A nanobody against an Lrp/AsnC ligand binding domain

The chemical problem at this site is to cover the greasy side chains of a set of strands while also satisfying exposed backbone groups and the polar loops alongside. The target is an Lrp/AsnC ligand binding domain-containing protein from Candidatus Naiadarchaeales, possibly just one domain of it, and the binder is a nanobody. Every complex here is a computed model, and every binding outcome is a prediction rather than a measurement.

Target sequence: MISAYVLGKVEPNQEKKVVTGLKSIKGIKKAEITFGQYDFVAEVEAKDEIELKSILVDKVRLVSGIAATMTLIANNGRSA

Starting nanobody: EVQLVESGGGLVQAGGSLRLSCVASGITISKNPIAWYRQPPGNERDWVATILEDLTLYADSVKGRFTVSRDNAKNTLYLQMNSLEPEDTATYYCWDQQHSIWGQGTLVTVSS

The two are predicted to dock like this:
Amino acid sequence: MISAYVLGKVEPNQEKKVVTGLKSIKGIKKAEITFGQYDFVAEVEAKDEIELKSILVDKVRLVSGIAATMTLIANNGRSA
Amino acid sequence: EVQLVESGGGLVQAGGSLRLSCVASGITISKNPIAWYRQPPGNERDWVATILEDLTLYADSVKGRFTVSRDNAKNTLYLQMNSLEPEDTATYYCWDQQHSIWGQGTLVTVSS
């Protein structure tokens, strides 16, 4: 199980549309509008690294209105 | 090369507080995502908190009790742990996500 947070910037006036689009993706547990250096944060769960990459590349990246993203890994049960 | 060195661990009674330090070299901590993880005895490492620039994120189990901060002049990350419970007993590690580098860890023991 891999847990991560996806932070992103959106094009002007696209915040609500982007968050709504993110919430429809399987594997996205939560998505919210934020203020500051990033415009949204989404919580992602995937069974492995392959599924995580698929969610990010094949689904999140395709959401219209996203300008940039960054992924922060936050795993439980991580071996050394 | 990137190195991370944790310190500040020790024995503390339940309800007490402790501050851990993570001194970094070879990277600038203000520009890289750095995380705290902990490994309870006999278990795997679990995510605790992450800091990137002015953003901080916390695992649900530590929200409201633990605080991450940093001193950019010393290139040092801190974990302030309050209201400690025996289940917080673990070896605490800092982790540089970009380079996949772990520190050697500092042991925290919380007695009841």

Numbering runs sequentially along each chain, without an antibody scheme. At the start, the nanobody's framework holds the target's C-terminal tail: R45 and W47 form backbone hydrogen bonds along target N75 to R78, while Y37 and W102, with W95 of CDR3, lie against target R78. The CDRs reach the strands around target Y5, L7 and M70 to I73, and the loop carrying Q37 and Y38. Each design is compared with the best so far, which I call the working design.

The binder with P to T at position 33, in CDR1, is predicted to fall far short of the working design. The proline rests against target L72, whereas the threonine variant cannot be placed reliably on the target. Threonine adds a hydroxyl beside a hydrophobic residue and frees the backbone, and either could be costly.

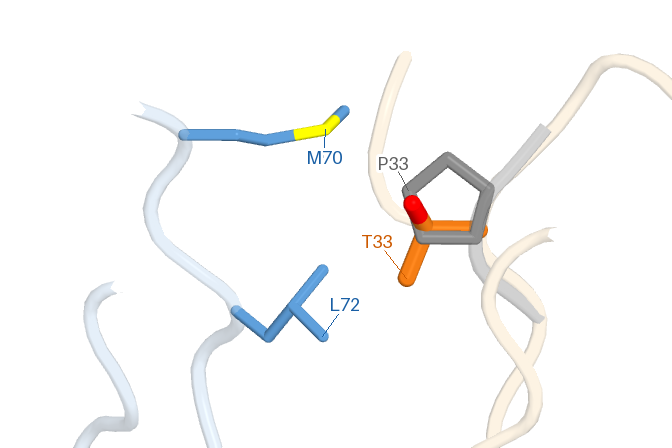
P to T at position 33, overlaid on the earlier pose near target M70 and L72; in the close-ups the old side chain is gray, the new one orange and the target blue. Throughout, dashed lines are the polar contacts of just the one model drawn; the text follows the consensus of the predictions, so the two can differ.

With S to G at position 100, in CDR3, the binder is expected to bind less tightly. The serine has no persistent contact with the target, yet the binding mode becomes uncertain without it. The contacts do not explain this, though glycine may loosen the loop.

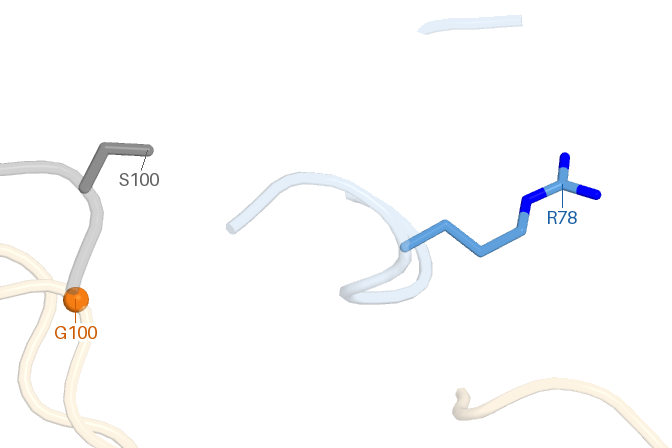
S to G at position 100, with target R78.

The variant with E to R at position 53, in CDR2, is a much worse binder in the modelling. The glutamate touches target Q37 and hydrogen bonds to it. Arginine reverses the charge and lengthens the side chain, and no dependable complex emerges.

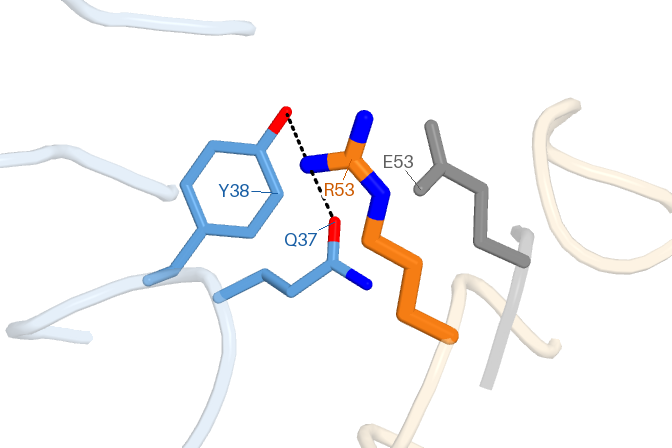
E to R at position 53, with target Q37 and Y38.

Next comes L to M at position 57, also in CDR2. Predicted binding is greatly diminished. The leucine lies against the ring of target Y5, and with methionine the pose is unresolved. Since both are hydrophobic, I suspect that leucine's branched shape matters.

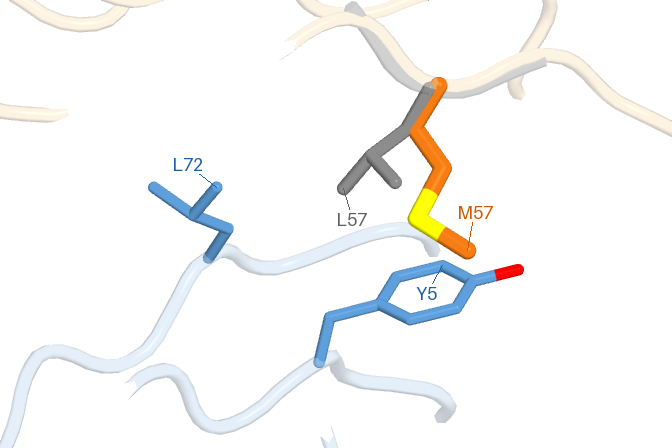
L to M at position 57, overlaid on the earlier pose near target Y5 and L72.

The binder with L to D at position 57 is predicted to underperform the working design by a wide margin. Aspartate puts a charge where leucine covers target Y5, and the model finds no convincing arrangement. Burying a carboxylate would be expensive, although methionine's result suggests that charge is not the whole story.

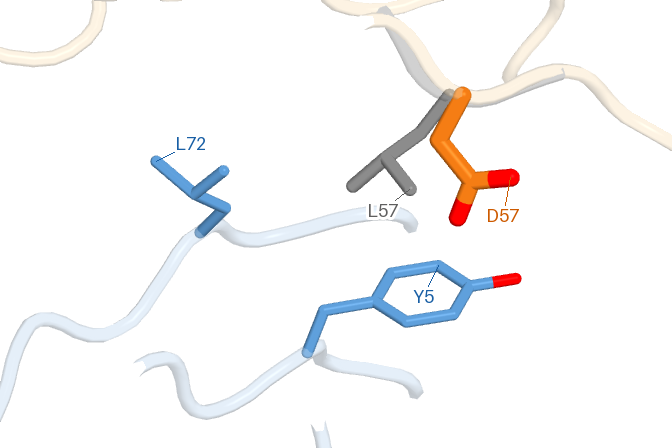
L to D at position 57, overlaid on the earlier pose near target Y5 and L72.

With E to A at position 53, the binder is expected to bind far less tightly. A methyl group cannot make glutamate's hydrogen bond to target Q37, and the placement becomes unreliable. In this background, that bond may help anchor CDR2.

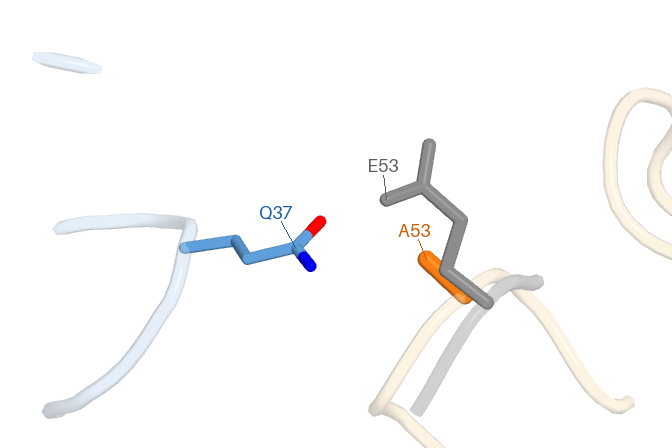
E to A at position 53, overlaid on the earlier pose near target Q37.

The variant with L to Y at position 52, in CDR2, is computed to be a better binder. Leucine meets only target M70, while tyrosine spreads over L7, Y38, M70 and L72. A flat ring plausibly suits this patch of aliphatic, sulfur-containing and aromatic side chains. The gain comes even though the nanobody's E53 loses its hydrogen bond to target Q37. This becomes the working design.

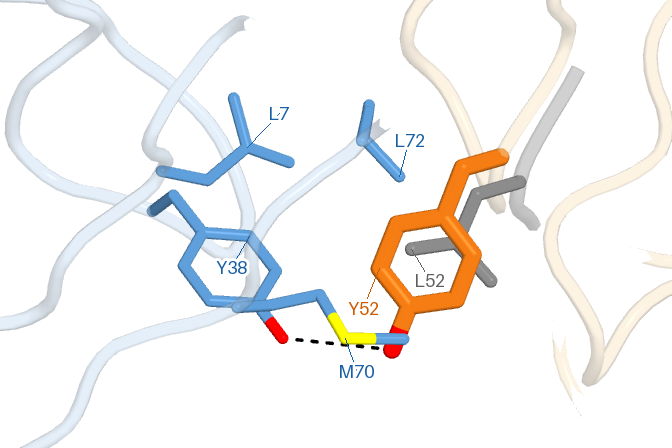
L to Y at position 52, with target L7, Y38, M70 and L72.

In that new background comes L to F at position 57. Modelled binding drops sharply, and leucine's contact with target Y5 gives way to an ill-defined complex. A flexible chain, a charge and a ring have all fared poorly here, which suggests a close fit to leucine.

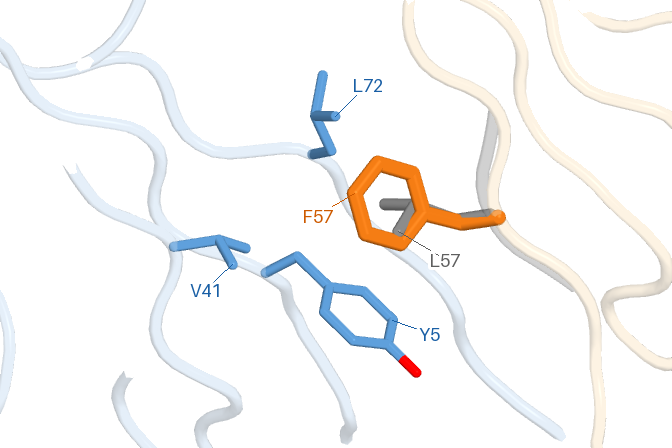
L to F at position 57, overlaid on the earlier pose near target Y5, V41 and L72.

The binder with L to F at position 55, in CDR2, is predicted to roughly match the working design. Phenylalanine keeps leucine's contact with target L7 and adds Y38, but the nanobody's P33 loses the contact it now has with target M70. These changes may offset each other. Leucine stays.

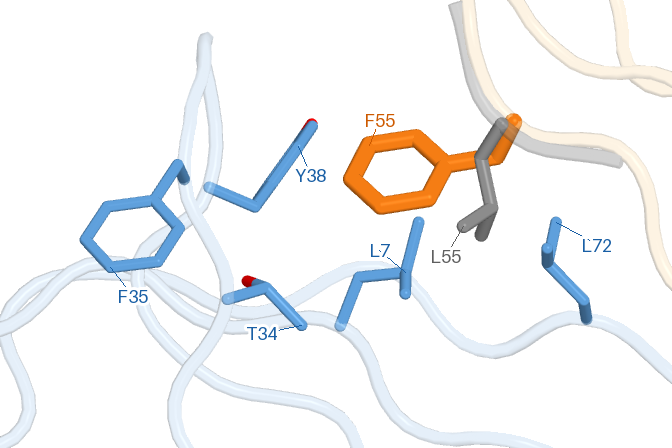
L to F at position 55, with target L7, T34, F35, Y38 and L72.

With Y to P at position 52, the binder is expected to bind much more weakly, and its position on the target is uncertain. Proline probably cannot span the patch that tyrosine covers, from target L7 and Y38 to M70 and L72, and it may also distort the CDR2 backbone.

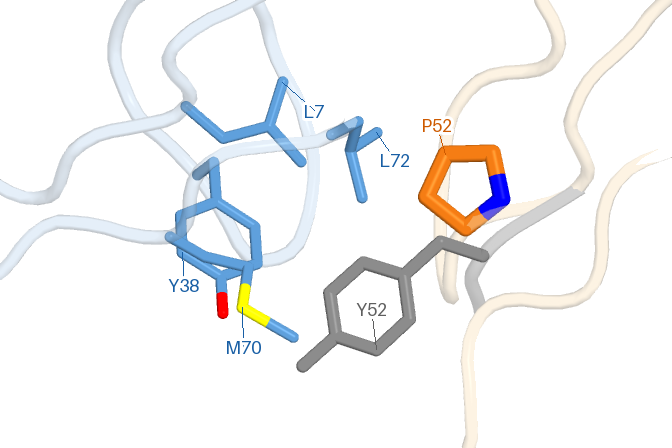
Y to P at position 52, overlaid on the earlier pose near target L7, Y38, M70 and L72.

The variant with P to Y at position 33 is a far worse binder by prediction. Proline sits against target M70 and L72, while tyrosine yields no trustworthy complex. As both a small and a large replacement do badly, proline's compact shape or its restraint on the backbone seems important.

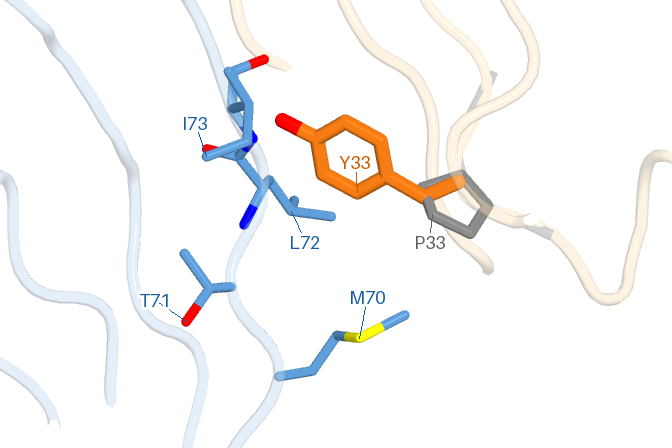
P to Y at position 33, overlaid on the earlier pose near target M70, T71, L72 and I73.

Now consider Q to F at position 97, in CDR3. Computed binding is heavily reduced, with no settled pose. The glutamine hydrogen bonds to the backbone of target T71 and I73 and lies against L72 and I73. A phenyl ring could supply hydrophobic contact, but has no way to make those bonds.

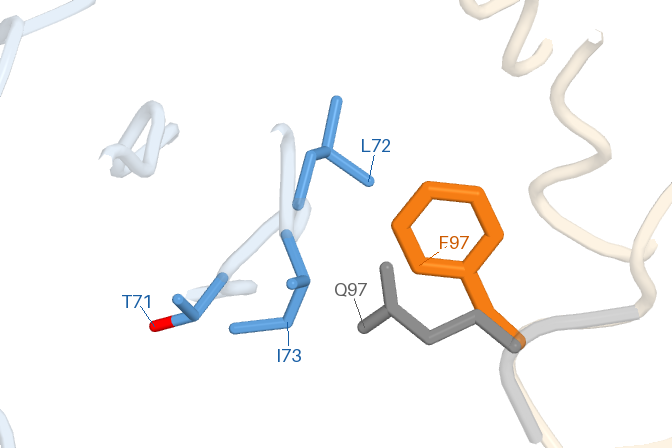
Q to F at position 97, overlaid on the earlier pose near target T71, L72 and I73.

The binder with E to R at position 53, this time beside Y52, is predicted to trail the working design badly. The glutamate now only grazes target Q37 and Y38, yet arginine again leaves the complex undefined. With no hydrogen bond left to lose, arginine's own bulk or charge is the likelier trouble.

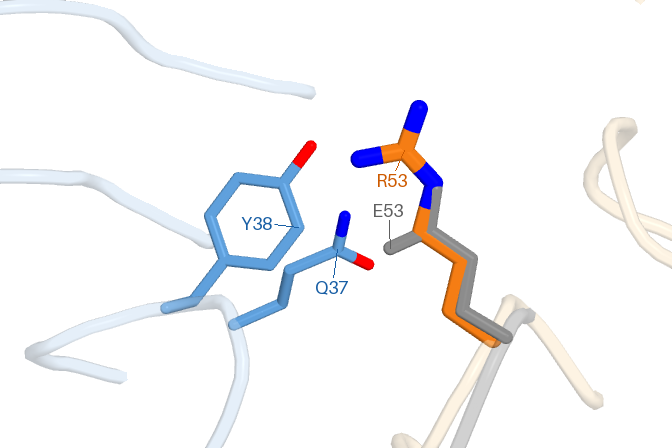
E to R at position 53, overlaid on the earlier pose near target Q37 and Y38.

With Y to R at position 52, the binder is expected to bind far less tightly. Tyrosine's contacts with target L7, Y38, M70 and L72 are replaced by no clear binding mode. A long, charged side chain is presumably a poor partner for this mostly nonpolar patch.

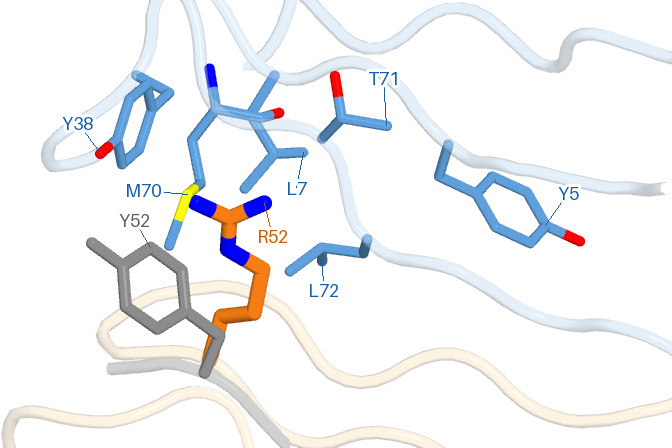
Y to R at position 52, overlaid on the earlier pose near target Y5, L7, Y38, M70, T71 and L72.

The variant with Q to R at position 97 is modelled as a much worse binder, and it cannot be positioned with any assurance. Arginine can donate hydrogen bonds, but glutamine's amide both donates and accepts. Taken with the phenylalanine result, this suggests that the backbone of target T71 and I73 needs that amide at about that reach.

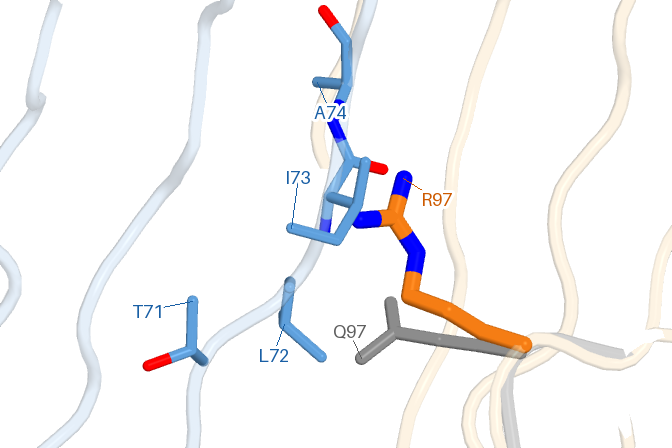
Q to R at position 97, overlaid on the earlier pose near target T71, L72, I73 and A74.

Then there is Y to W at position 52. Predicted binding is diminished. Tryptophan keeps target Y38, M70 and L72 and adds a hydrogen bond to Y38, but gives up L7. Elsewhere, the nanobody's P33 loses target M70, and its W47 loses a backbone hydrogen bond to target N76. The larger ring may nudge the whole binder out of place.

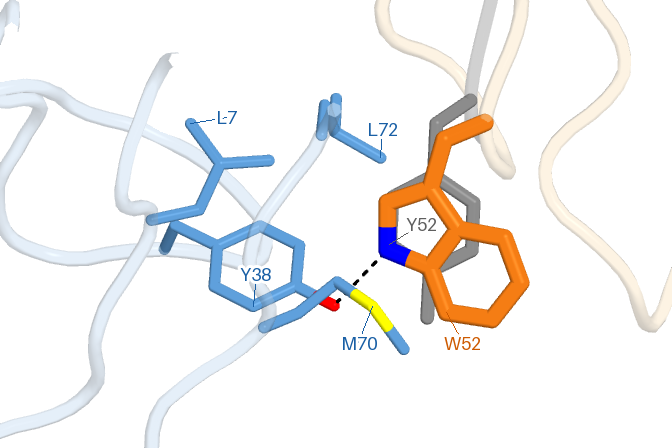
Y to W at position 52, with target L7, Y38, M70 and L72.

The binder with Y to H at position 52 is predicted to outbind the working design. Histidine also gives up target L7 while keeping Y38, M70 and L72. This time the framework gains: its Y37 hydrogen bonds to target R78, and its R45 touches target A80. I infer that a smaller aromatic ring covers enough of the patch while letting the framework settle against the tail. Histidine is carried forward.

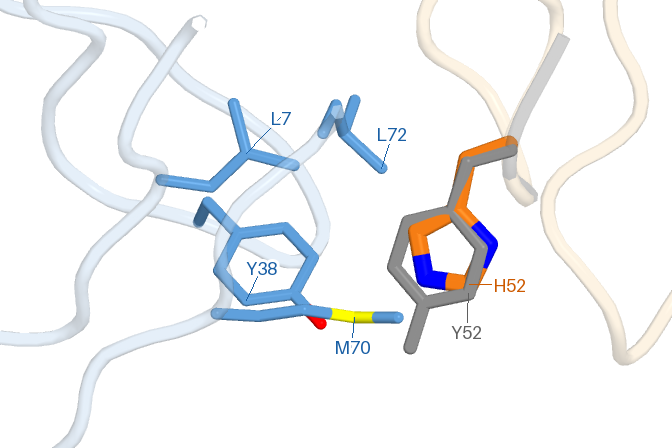
Y to H at position 52, with target L7, Y38, M70 and L72.

With E to A at position 53, now beside H52, the binder is expected to bind more tightly, and the substitution is kept. Alanine touches target Q37 just as glutamate does, and the nanobody's Q97 gains contact with target L72. The same substitution was very costly beside L52, when glutamate still hydrogen bonded to Q37. With that bond gone, trimming the side chain may remove a charge that no longer earns its place.

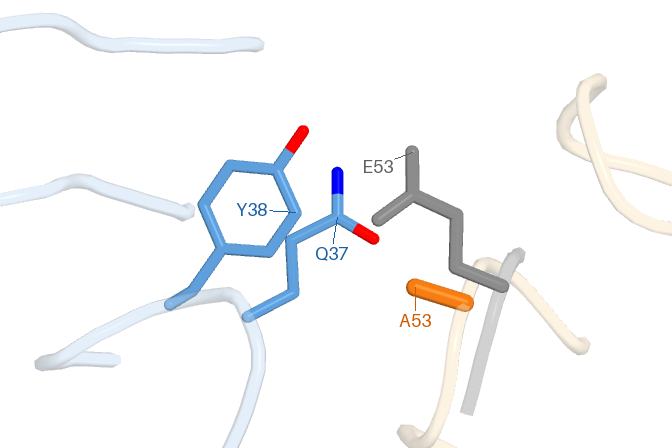
E to A at position 53, with target Q37 and Y38.

That design is the best overall, differing from the start by L to H at position 52 and E to A at position 53. It is predicted to bind far better than the starting nanobody, though its modelled interface is only moderately certain. In it, H52 hydrogen bonds to target Y38, and the neighbouring D54 touches target G36 and hydrogen bonds to the backbone of Q37.

Final nanobody: EVQLVESGGGLVQAGGSLRLSCVASGITISKNPIAWYRQPPGNERDWVATIHADLTLYADSVKGRFTVSRDNAKNTLYLQMNSLEPEDTATYYCWDQQHSIWGQGTLVTVSS

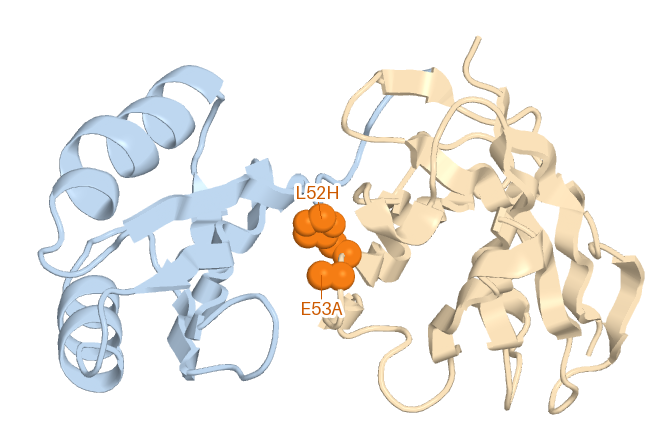
The whole final complex, with the target pale blue, the binder pale orange and the side chains that differ from the start as orange spheres.

For this target, the predictions favor a binder that keeps P33 against target M70 and L72, L57 against target Y5, and the amide of Q97 on the backbone of target T71 and I73. Position 52 does best with a modest aromatic ring over target Y38, M70 and L72, histidine ahead of tyrosine. Position 55 accepts leucine or phenylalanine against target L7. Position 53 depends on its neighbour, favoring glutamate beside L52 and alanine beside H52. The binder's Y37, residues 44 to 47, W95 and W102 hold the target's tail in both the starting and final models, though none was varied. The predictions argue against arginine at 52, 53 or 97, proline or tryptophan at 52, phenylalanine at 97, glycine at 100, and each replacement tried at 33 and 57.